Researcher: The target is a B12-binding domain-containing protein from bacteria, and the starting binder is an antibody Fv.
Target sequence: MLTAAEAVEAGMAIMEPYLIKEGVKEVKGKVVMATVEKDLHDIGKNLVSIMLKGAGFTVVDLGVDVPADRIVEVAEEEGAGLIGLSALLNTTMTGMGKVIAILEQKELRERIKVMIGGAPTSEDFAREIRADAYGKDAFAAIREAEALLKK
Starting Fv, heavy-chain then light-chain variable domain: VH: QVQLVQSGPEVKKPGASVKVSCKASGYTFTRRGISWVRQAPGQGLEWLGWITADNGRTNYAQKFQGRVTMTTDTSTSTASMELRSLRSDDTAVYYCARGFQYESSSRGYVVHPMMGPWGQGTLVTVSS VL: DIQMTQSPVSLSASVGDRVTITCRASQSIDDNLNWYQQKPGRAPKLLIYYASTLQTGGPSRFSGRGSETEFSLTISSLQPEDFATYYCQQSLRNPLTFGQGTKLEIK

A model of the two together, with the target as the first chain:
Amino acid sequence: MLTAAEAVEAGMAIMEPYLIKEGVKEVKGKVVMATVEKDLHDIGKNLVSIMLKGAGFTVVDLGVDVPADRIVEVAEEEGAGLIGLSALLNTTMTGMGKVIAILEQKELRERIKVMIGGAPTSEDFAREIRADAYGKDAFAAIREAEALLKK
Amino acid sequence: QVQLVQSGPEVKKPGASVKVSCKASGYTFTRRGISWVRQAPGQGLEWLGWITADNGRTNYAQKFQGRVTMTTDTSTSTASMELRSLRSDDTAVYYCARGFQYESSSRGYVVHPMMGPWGQGTLVTVSS
Amino acid sequence: DIQMTQSPVSLSASVGDRVTITCRASQSIDDNLNWYQQKPGRAPKLLIYYASTLQTGGPSRFSGRGSETEFSLTISSLQPEDFATYYCQQSLRNPLTFGQGTKLEIK
């Protein structure tokens, strides 16, 4: 039996080709999406990824349980301007800070922005780790991605 | 190129104070912090503390609490460390090093990331 | 305070040798472990951070391993410029603490 989130994801996958066709006129930027290391939750991340594609972004989705150095490596290789990070456990959200620390160490931080989301995250946590944005829901995530990648 | 350039060597008598400066270039000074580390002749490395460049918040090692003051001047991208009531065992090379930190309110502690690059070092000699 | 213990204290080796230096933390530090290389008269240089991530521009012959309390630095084929003192450092909690160092010398 599908959950409500799984049903939304399935419906969006059917609609995705049509949404992209209408929105492809302007490319808005490239986003790497990942669930942090030791976290396996992906339903919210997958919804955001689909909606970003529909809004005209190129999305590189790394899936779940992704090590921080791998996230940064892919973002650099792909020329992404934004990393979107997801976590659903208090114990795994510390991997979000690790991504930012690695970007700082590699001198990539000013070129690659970071947005965070997931149930245990908050605006205050984003500020603590110096993330660029907090996406409380999928619509907020799209709005923040547009603001962060606007040249 | 990220560079940290420190002030020159100092010779002091016991009981005096010393101030070592560290001028940063090649990065946005207010985005990072500065750690201070010393190394006595032939010995290992000892951390003195940290200052966050944008707001001036400090964290001192307990051993130096009350004797050390760290400051920054964002208009000149300069960090300074003052060590007071000098003793002969304060003779060491003093280094500044770039780093950053964040606080995890969910964990209740500060994570100190890697230190680099480092300044060239400042020899402080305390002799009677 | 978290104590960091390095082994060995000193080591003699020849160019081309494979060298491993170990570092033990007195309590778990997850992967919050850095390695520094220091040559005489020079400042330390960051080599590896987060236990296993090589600093940009660092030679690929250097690698780090470990988590929790036990860590190692390996040089796969020693070069003349690798003779130095190596320090591990925990980056989890104040005060930041270093191992006592491992001096690597030419045999």
Structures and binding changes alike are computed here, and no measurement has confirmed them. Numbering runs sequentially along each chain as shown. First variant: asparagine in place of light-chain Tyr49, a framework residue just before CDR-L2. Does that mutation favour binding or disfavour it?

Modeller: Disfavours it, strongly, by the prediction. In the starting design, Tyr49 lies against target Gln105. With asparagine the model no longer places the complex with confidence, so there are no new contacts to read. A plausible reason is size: asparagine is small and polar and cannot replace the broad aromatic ring. The starting design remains the reference.

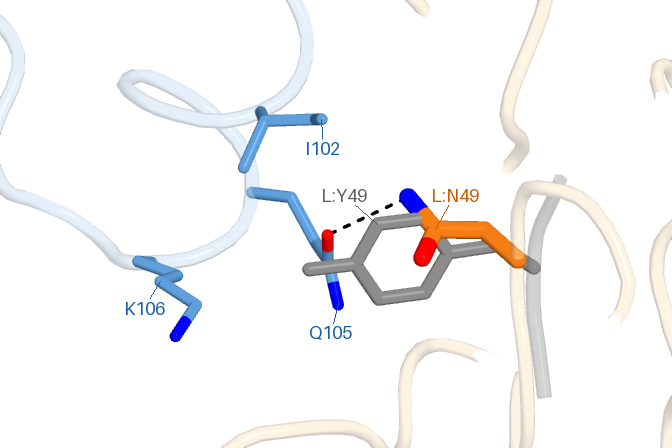
Light-chain Tyr49 (gray) replaced by asparagine (orange), with target residues Ile102, Gln105 and Lys106 in blue. These views use one predicted model apiece and draw its polar contacts as dashes; the discussion ignores those that don't recur across predictions.

Researcher: Next, leucine in place of heavy-chain Phe100 in CDR-H3, together with asparagine in place of light-chain Asp31 in CDR-L1. Is this variant expected to bind more tightly or more loosely than the reference?

Modeller: More tightly than the reference, by the prediction. Leu100 keeps the contacts Phe100 had, with target Ala101 and Glu104. Asp31 formed a salt bridge with target Lys98; Asn31 hydrogen-bonds to that lysine instead, and neighbouring light-chain Asp30 now supplies a salt bridge to it. Lys98 therefore still has an acidic partner, which may help, but the two mutations came together and neither can be credited alone. Both carry forward in the new reference.

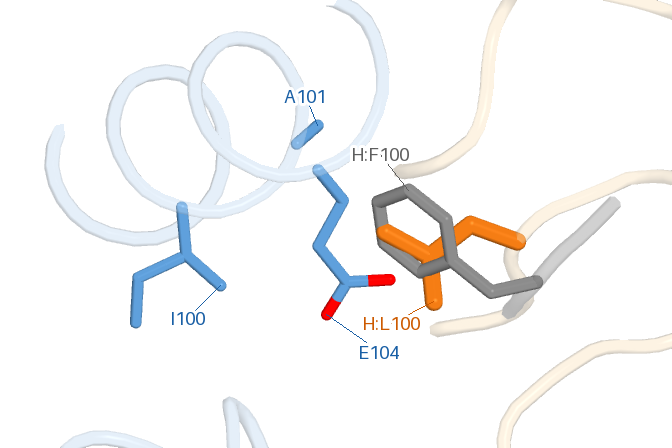
Heavy-chain Phe100 replaced by leucine, near target residues Ile100, Ala101 and Glu104.

Researcher: Give me a call on three mutations at once: tyrosine in place of heavy-chain Arg31 in CDR-H1, serine in place of heavy-chain Arg107 in CDR-H3, and proline in place of light-chain Asn31. Keep, cut, or indifferent?

Modeller: Cut; predicted binding worsens by a large margin. Arg31 had a salt bridge with target Glu104, though target Arg109 sat close by with the same charge. Asn31 had its hydrogen bond to Lys98, and Arg107 had no steady contact. The variant's pose is too uncertain to interpret. Tyrosine has no charge to offer Glu104, and proline's side chain cannot hydrogen-bond to Lys98, so either could contribute; the variant cannot say which. The reference stands.

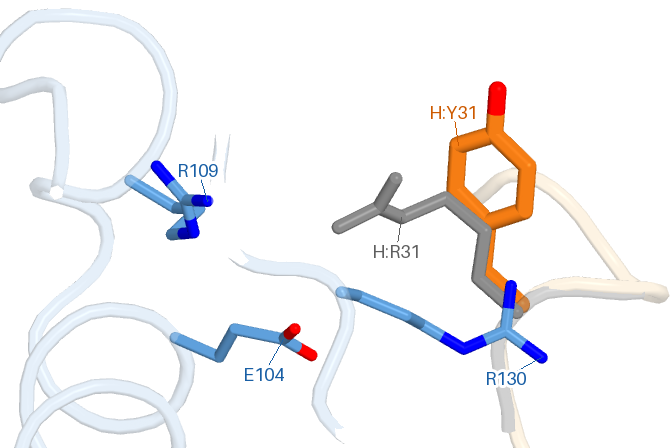
Heavy-chain Arg31 replaced by tyrosine, with the variant laid onto the earlier design's pose, near target residues Glu104, Arg109 and Arg130.

Researcher: What's the binding outcome of tyrosine in place of heavy-chain Glu103 plus proline in place of heavy-chain Ser105, both in CDR-H3?

Modeller: A large reduction, as predicted. The earlier contacts don't explain it: Glu103 only grazed target Glu128, and Ser105 touched nothing steadily. The model also loses confidence in where the variant sits. The reference is unchanged.

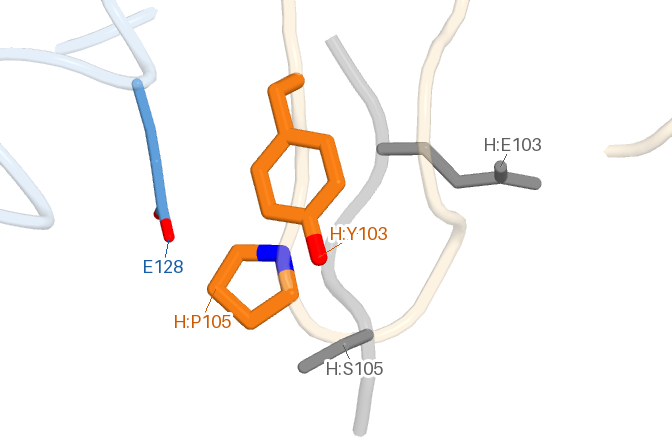
Heavy-chain Glu103 replaced by tyrosine and Ser105 by proline, near target residue Glu128.

Researcher: Proline at heavy-chain Ser105 again, now with alanine in place of heavy-chain Gly33 in CDR-H1 and isoleucine in place of light-chain Thr53 in CDR-L2. How does this set change affinity for the target?

Modeller: Probably raises it. The clearest local change is at position 53: threonine just brushed target Asp69, whereas Ile53 rests against Asp69 and Ile102. Its greasy side chain plausibly suits Ile102. Pro105 makes slight contact with Glu128, and Ala33 has no steady contact. Elsewhere in CDR-H3, Tyr102 gains a hydrogen bond to target Arg130 but leaves Ile129, Ser104 gains one to Glu128, and Arg107 gains one to Asn90. The credit can't be divided, but proline 105 is evidently tolerated in this company, which shifts some suspicion for the previous failure onto Tyr103. All three mutations join the reference.

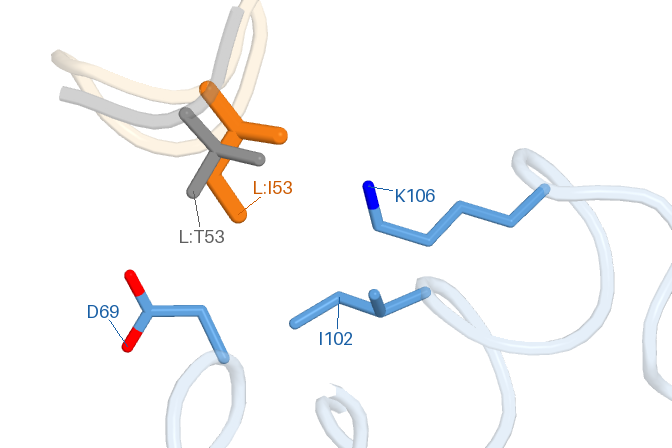
Light-chain Thr53 replaced by isoleucine, near target residues Asp69, Ile102 and Lys106.

Researcher: Now two acids: aspartate in place of heavy-chain Ser104 and aspartate in place of light-chain Asn32 in CDR-L1. Relative to the reference, would they be expected to raise or lower binding?

Modeller: Raise it, most likely. Asn32 scarcely reached target Lys98; Asp32 forms a salt bridge with it, a sensible match of opposite charges. Ser104 gives up its hydrogen bond to Glu128, and Asp104 bonds to and lies against target Thr94 instead. The pose also shifts: heavy-chain Arg32 gains a side-chain hydrogen bond to the backbone of Glu104, Gln101 meets Arg130, and Tyr102 leaves Arg130 and reaches Gly97, while Leu100 loses Glu104. The mutations' shares remain unresolved. Both are carried forward.

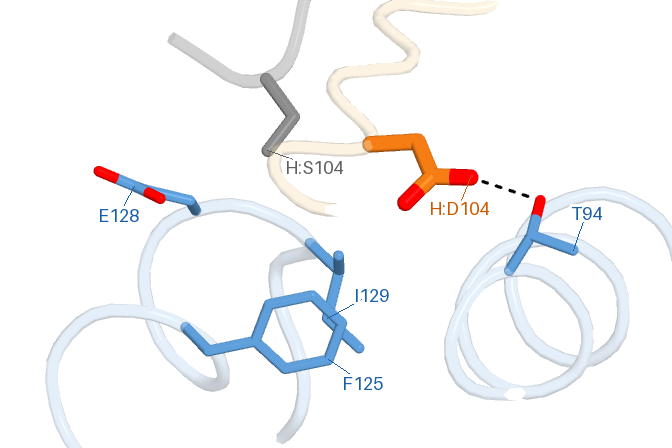
Heavy-chain Ser104 replaced by aspartate, near target residues Thr94, Phe125, Glu128 and Ile129.

Researcher: Isoleucine in place of heavy-chain Arg32 in CDR-H1, methionine in place of heavy-chain Tyr102, and leucine in place of heavy-chain Met115, also in CDR-H3. Does this combination favour binding or disfavour it?

Modeller: Disfavours it, according to the prediction. Arg32 had a salt bridge and a hydrogen bond to Glu104, Tyr102 covered Gly97, Lys98 and Ala101, and Met115 held Gln105 through a backbone hydrogen bond and side-chain contact. None of the replacements makes steady contact. The pose moves, Gln101 and Asp104 lose target contacts, and Met114 touching Gln105 is the one gain. Isoleucine cannot form Arg32's salt bridge, a likely part of the loss, but the three are not separated. The reference stays.

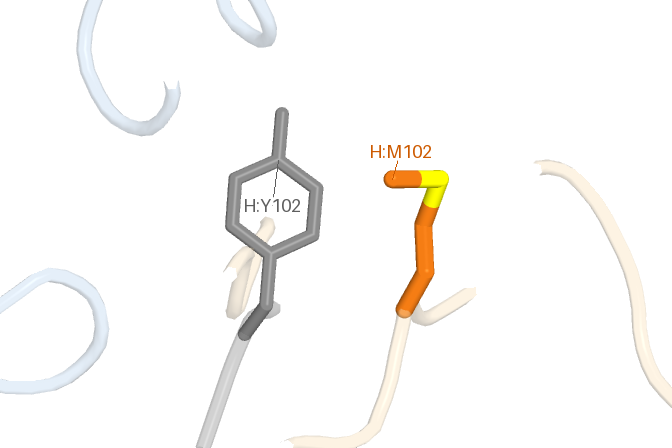
Heavy-chain Tyr102 replaced by methionine, with the old binder laid onto the new pose and no target residue close enough to be drawn.

Researcher: Two CDR-L2 changes: leucine in place of light-chain Tyr50 and aspartate in place of light-chain Ile53. Would this variant bind more tightly or more loosely than the reference?

Modeller: Much more loosely, by the prediction. Tyr50 lay across target Lys98, Ala101 and Ile102, and Ile53 sat against Asp69 and Ile102. The variant has no reliable pose. Aspartate at 53 would bring a negative charge towards Asp69, which is a reasonable suspect, though losing the tyrosine ring may matter as well. The reference is kept.

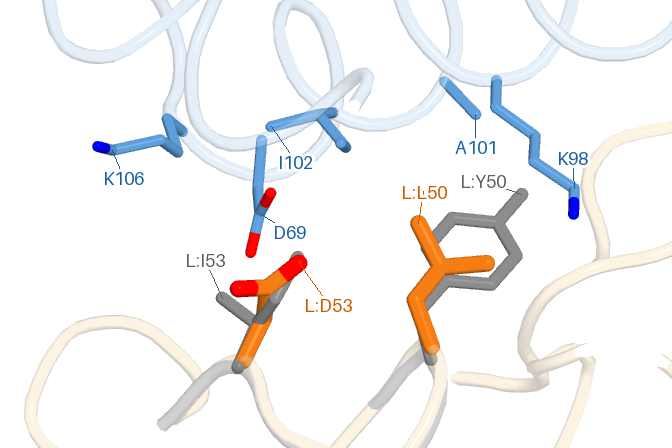
Light-chain Tyr50 replaced by leucine and Ile53 by aspartate, near target residues Asp69, Lys98, Ala101, Ile102 and Lys106.

Researcher: Alanine in place of heavy-chain Arg32, with leucine in place of heavy-chain Met115. Keep, cut, or indifferent?

Modeller: Cut; binding is predicted to worsen. Arg32's bonds to Glu104 and Met115's contacts with Gln105 all go. The shifted pose gives Tyr102 contact with Ile129, Met114 with Gln105 and light-chain Tyr49 with Ile102, but Gln101 leaves Arg130 and Pro105 leaves Glu128. Alanine has no charge for Glu104, which may explain part of the drop. The reference is unchanged.

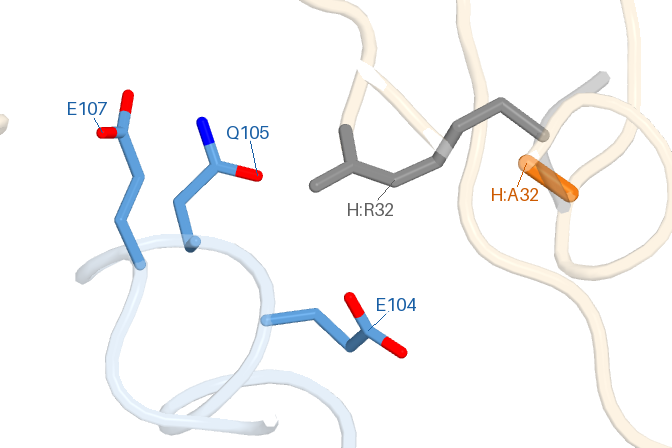
Heavy-chain Arg32 replaced by alanine, near target residues Glu104, Gln105 and Glu107.

Researcher: The same alanine at heavy-chain Arg32, now paired with histidine in place of light-chain Tyr49. What's the binding outcome?

Modeller: A large reduction, in the model's estimate. Arg32 again loses its partner Glu104, and Tyr49 had been resting on Gln105. No dependable pose emerges. Histidine is aromatic but smaller than tyrosine, so it may fill the space less well; the pairing leaves that unproven. The reference holds.

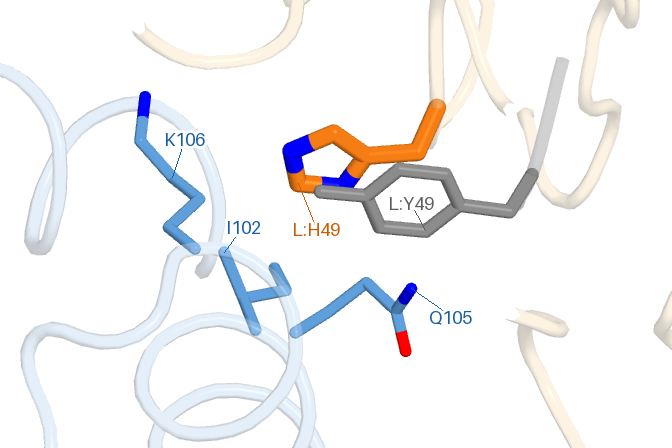
Light-chain Tyr49 replaced by histidine, near target residues Ile102, Gln105 and Lys106.

Researcher: Tryptophan in place of heavy-chain Arg107, glutamine in place of light-chain Tyr50, and methionine in place of light-chain Ile53. How do these change affinity for the target?

Modeller: Probably lower it, and by a lot. Arg107 sat near Lys98, positive beside positive, so losing it need not hurt. Tyr50 and Ile53 were both in real contact, the first with Lys98, Ala101 and Ile102, the second with Asp69 and Ile102. Glutamine lacks tyrosine's aromatic face, a possible cause, but the model cannot settle on a pose and three mutations are mixed. The reference remains.

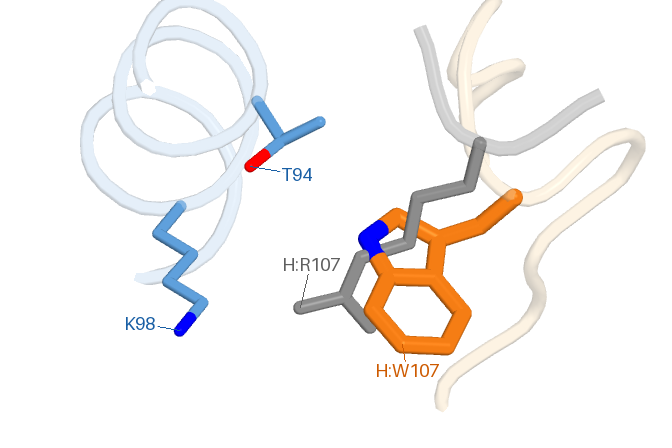
Heavy-chain Arg107 replaced by tryptophan, near target residues Thr94 and Lys98.

Researcher: A single mutation: phenylalanine in place of heavy-chain Leu100, restoring the starting residue. Would it be expected to raise or lower binding?

Modeller: Lower it, most likely. Phe100 actually touches more, adding Ile100 and Glu104 to the Ala101 contact that leucine makes. Tyr102 also gains Ile129, while Met114 and light-chain Gln55 gain Gln105. Against that, Arg32 loses its hydrogen bond to the Glu104 backbone, Gln101 leaves Arg130 and Pro105 leaves Glu128. Perhaps the bulkier ring disturbs its neighbours. Leucine stays in the reference.

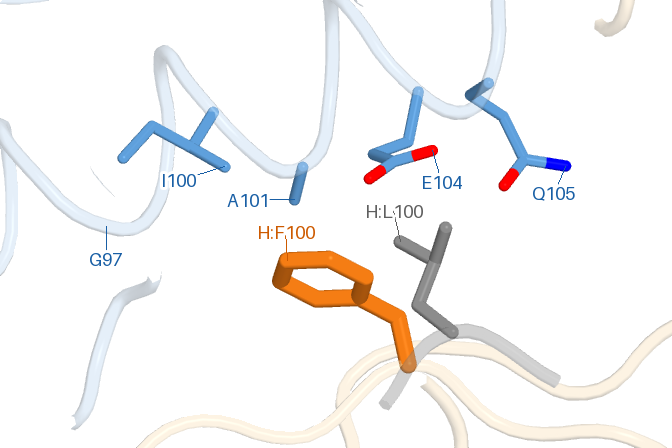
Heavy-chain Leu100 replaced by phenylalanine, near target residues Gly97, Ile100, Ala101, Glu104 and Gln105.

Researcher: Leucine in place of heavy-chain Met115, by itself this time. Does it favour binding or disfavour it?

Modeller: Neither, it seems; predicted binding is about the same. Met115's contacts with Gln105 vanish, and Arg32 loses its hydrogen bond to the Glu104 backbone. Yet Met114 takes up Gln105 and Leu100 regains Glu104, which may balance the account. The earlier losses that included this mutation thus probably owe more to its companions. The reference keeps methionine.

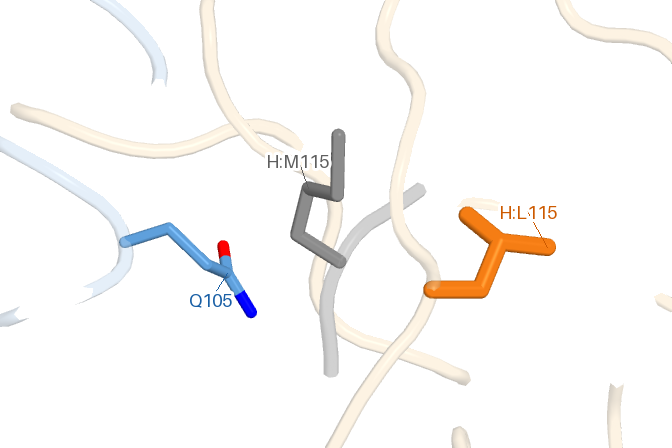
Heavy-chain Met115 replaced by leucine, near target residue Gln105.

Researcher: Glutamate in place of heavy-chain Tyr102, alone. More tightly or more loosely than the reference?

Modeller: More loosely, by the prediction. Tyr102 covers Gly97, Lys98 and Ala101; Glu102 only skims Lys98. Although its charge is opposite to the lysine's, that apparently doesn't repay the lost aromatic surface. The reference stays as it was.

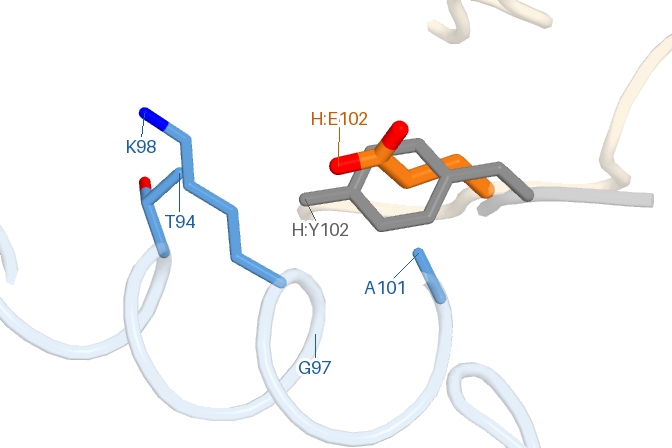
Heavy-chain Tyr102 replaced by glutamate, near target residues Thr94, Gly97, Lys98 and Ala101.

Researcher: Serine in place of heavy-chain Arg107, alone. Keep, cut, or indifferent?

Modeller: Keep; binding is predicted to improve. Arg107 stood near Lys98 with the same charge, and Ser107 has no steady contact, so relief of repulsion is the likely reason. The pose shifts. Arg31 trades a salt bridge with Glu110 for contact with Arg130, including a backbone hydrogen bond, and Gln101's side chain bonds to the backbone of Glu128. Arg32 gives up its bonds to Glu104. Serine 107 enters the reference.

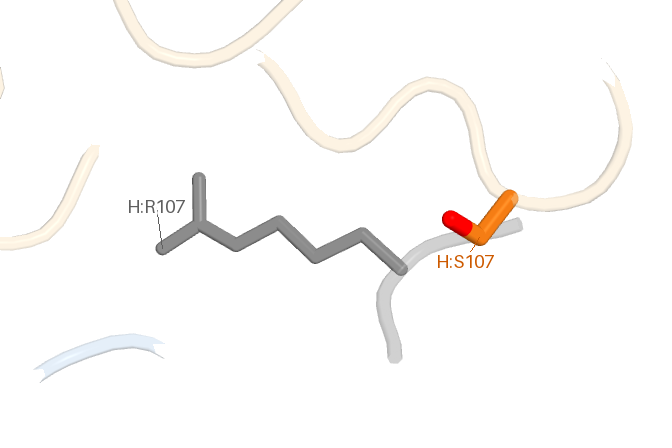
Heavy-chain Arg107 replaced by serine, with the old binder laid onto the new pose and no target residue close enough to be drawn.

Researcher: Asparagine in place of heavy-chain Gln101, with serine in place of light-chain Asp30 in CDR-L1. What's the binding outcome?

Modeller: A large reduction is predicted. Gln101 bonded to Arg130 and to the Glu128 backbone; Asn101 keeps only a hydrogen bond from its own backbone to Arg130. Asp30 had a salt bridge with target Lys38, while Ser30 just grazes Lys98. In the shifted pose, Asp54 of the heavy chain gains a salt bridge with Arg130, Leu100 gains Ala101 and Tyr102 gains Ile129, but Arg31 loses Arg130 and Tyr102 its hydrogen bond to Glu128. Asparagine is shorter and serine uncharged, so both may contribute. The reference is retained.

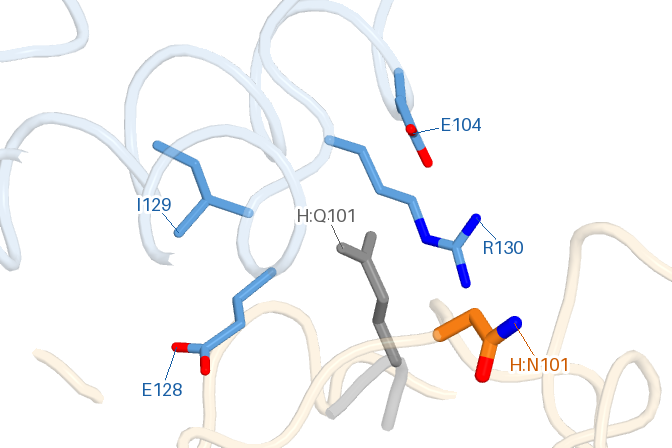
Heavy-chain Gln101 replaced by asparagine, near target residues Glu104, Glu128, Ile129 and Arg130.

Researcher: Serine in place of light-chain Tyr49, plus glutamate in place of light-chain Thr56 in CDR-L2. How does that change affinity?

Modeller: Probably lowers it, by a wide margin. Tyr49 now rests on both Ile102 and Gln105, whereas Thr56 only brushes Gln105 and Lys106. The variant's placement is unreliable. Serine is far too small to cover what tyrosine covers, the likelier cause, though glutamate's part is untested. The reference does not change.

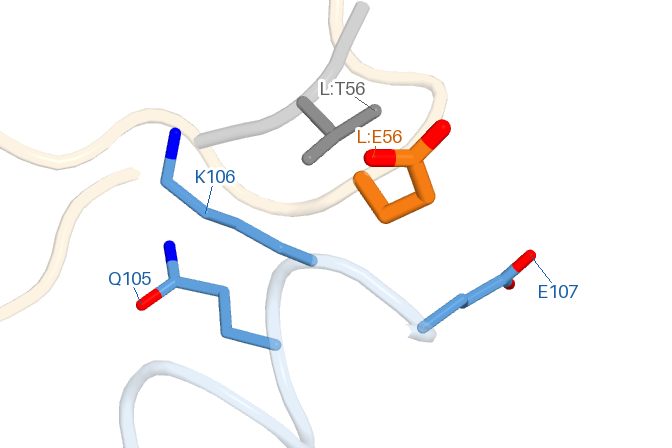
Light-chain Thr56 replaced by glutamate, near target residues Gln105, Lys106 and Glu107.

Researcher: Which design stands as the best overall?

Modeller: The reference that gained serine 107. It is predicted to bind far better than the start, with a confidently modelled interface. It carries Ala33, Leu100, Asp104, Pro105 and Ser107 in the heavy chain, and Asn31, Asp32 and Ile53 in the light chain.
Final Fv, heavy-chain then light-chain variable domain: VH: QVQLVQSGPEVKKPGASVKVSCKASGYTFTRRAISWVRQAPGQGLEWLGWITADNGRTNYAQKFQGRVTMTTDTSTSTASMELRSLRSDDTAVYYCARGLQYEDPSSGYVVHPMMGPWGQGTLVTVSS VL: DIQMTQSPVSLSASVGDRVTITCRASQSIDNDLNWYQQKPGRAPKLLIYYASILQTGGPSRFSGRGSETEFSLTISSLQPEDFATYYCQQSLRNPLTFGQGTKLEIK

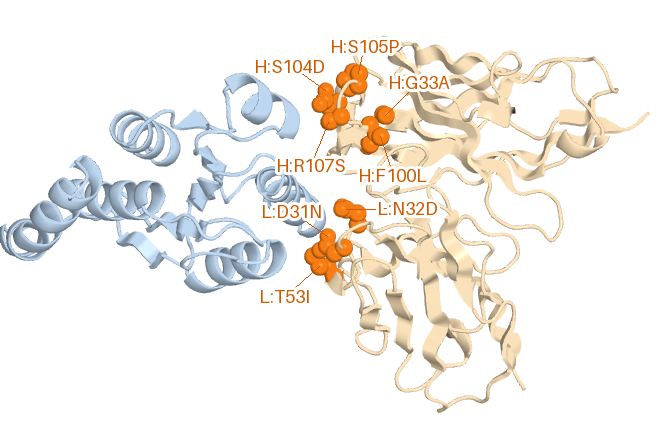
The whole final complex, target in pale blue and binder in pale orange, with side chains that differ from the start as orange spheres.

Researcher: So what does this target want from a binder?

Modeller: The predictions favor a light chain that pairs aromatic and greasy surface with acids. Tyr49 should stay a tyrosine: asparagine alone was costly, and histidine and serine appeared only in losing pairs. Tyr50 and Ile53 cover Lys98, Ile102 and Asp69; every replacement there lost, though always in combination. An acid at 53 looks especially risky beside Asp69. Acids at 30 and 32 suit Lys38 and Lys98, with a hydrogen-bonding asparagine between them.

On the heavy chain, position 102 wants an aromatic, since glutamate alone lost. Leucine is preferred to phenylalanine at 100, and Gln101 appears to need its length to serve Glu128 and Arg130. Avoid a positive charge at 107, near Lys98; serine is the better-supported choice. Met115 tolerates leucine. Replacing Arg31 or Arg32 went badly, but only alongside other mutations, and Arg32 has no listed contact in the final model, so its role there is open. Tyrosine at 103 is suspect, not proven harmful.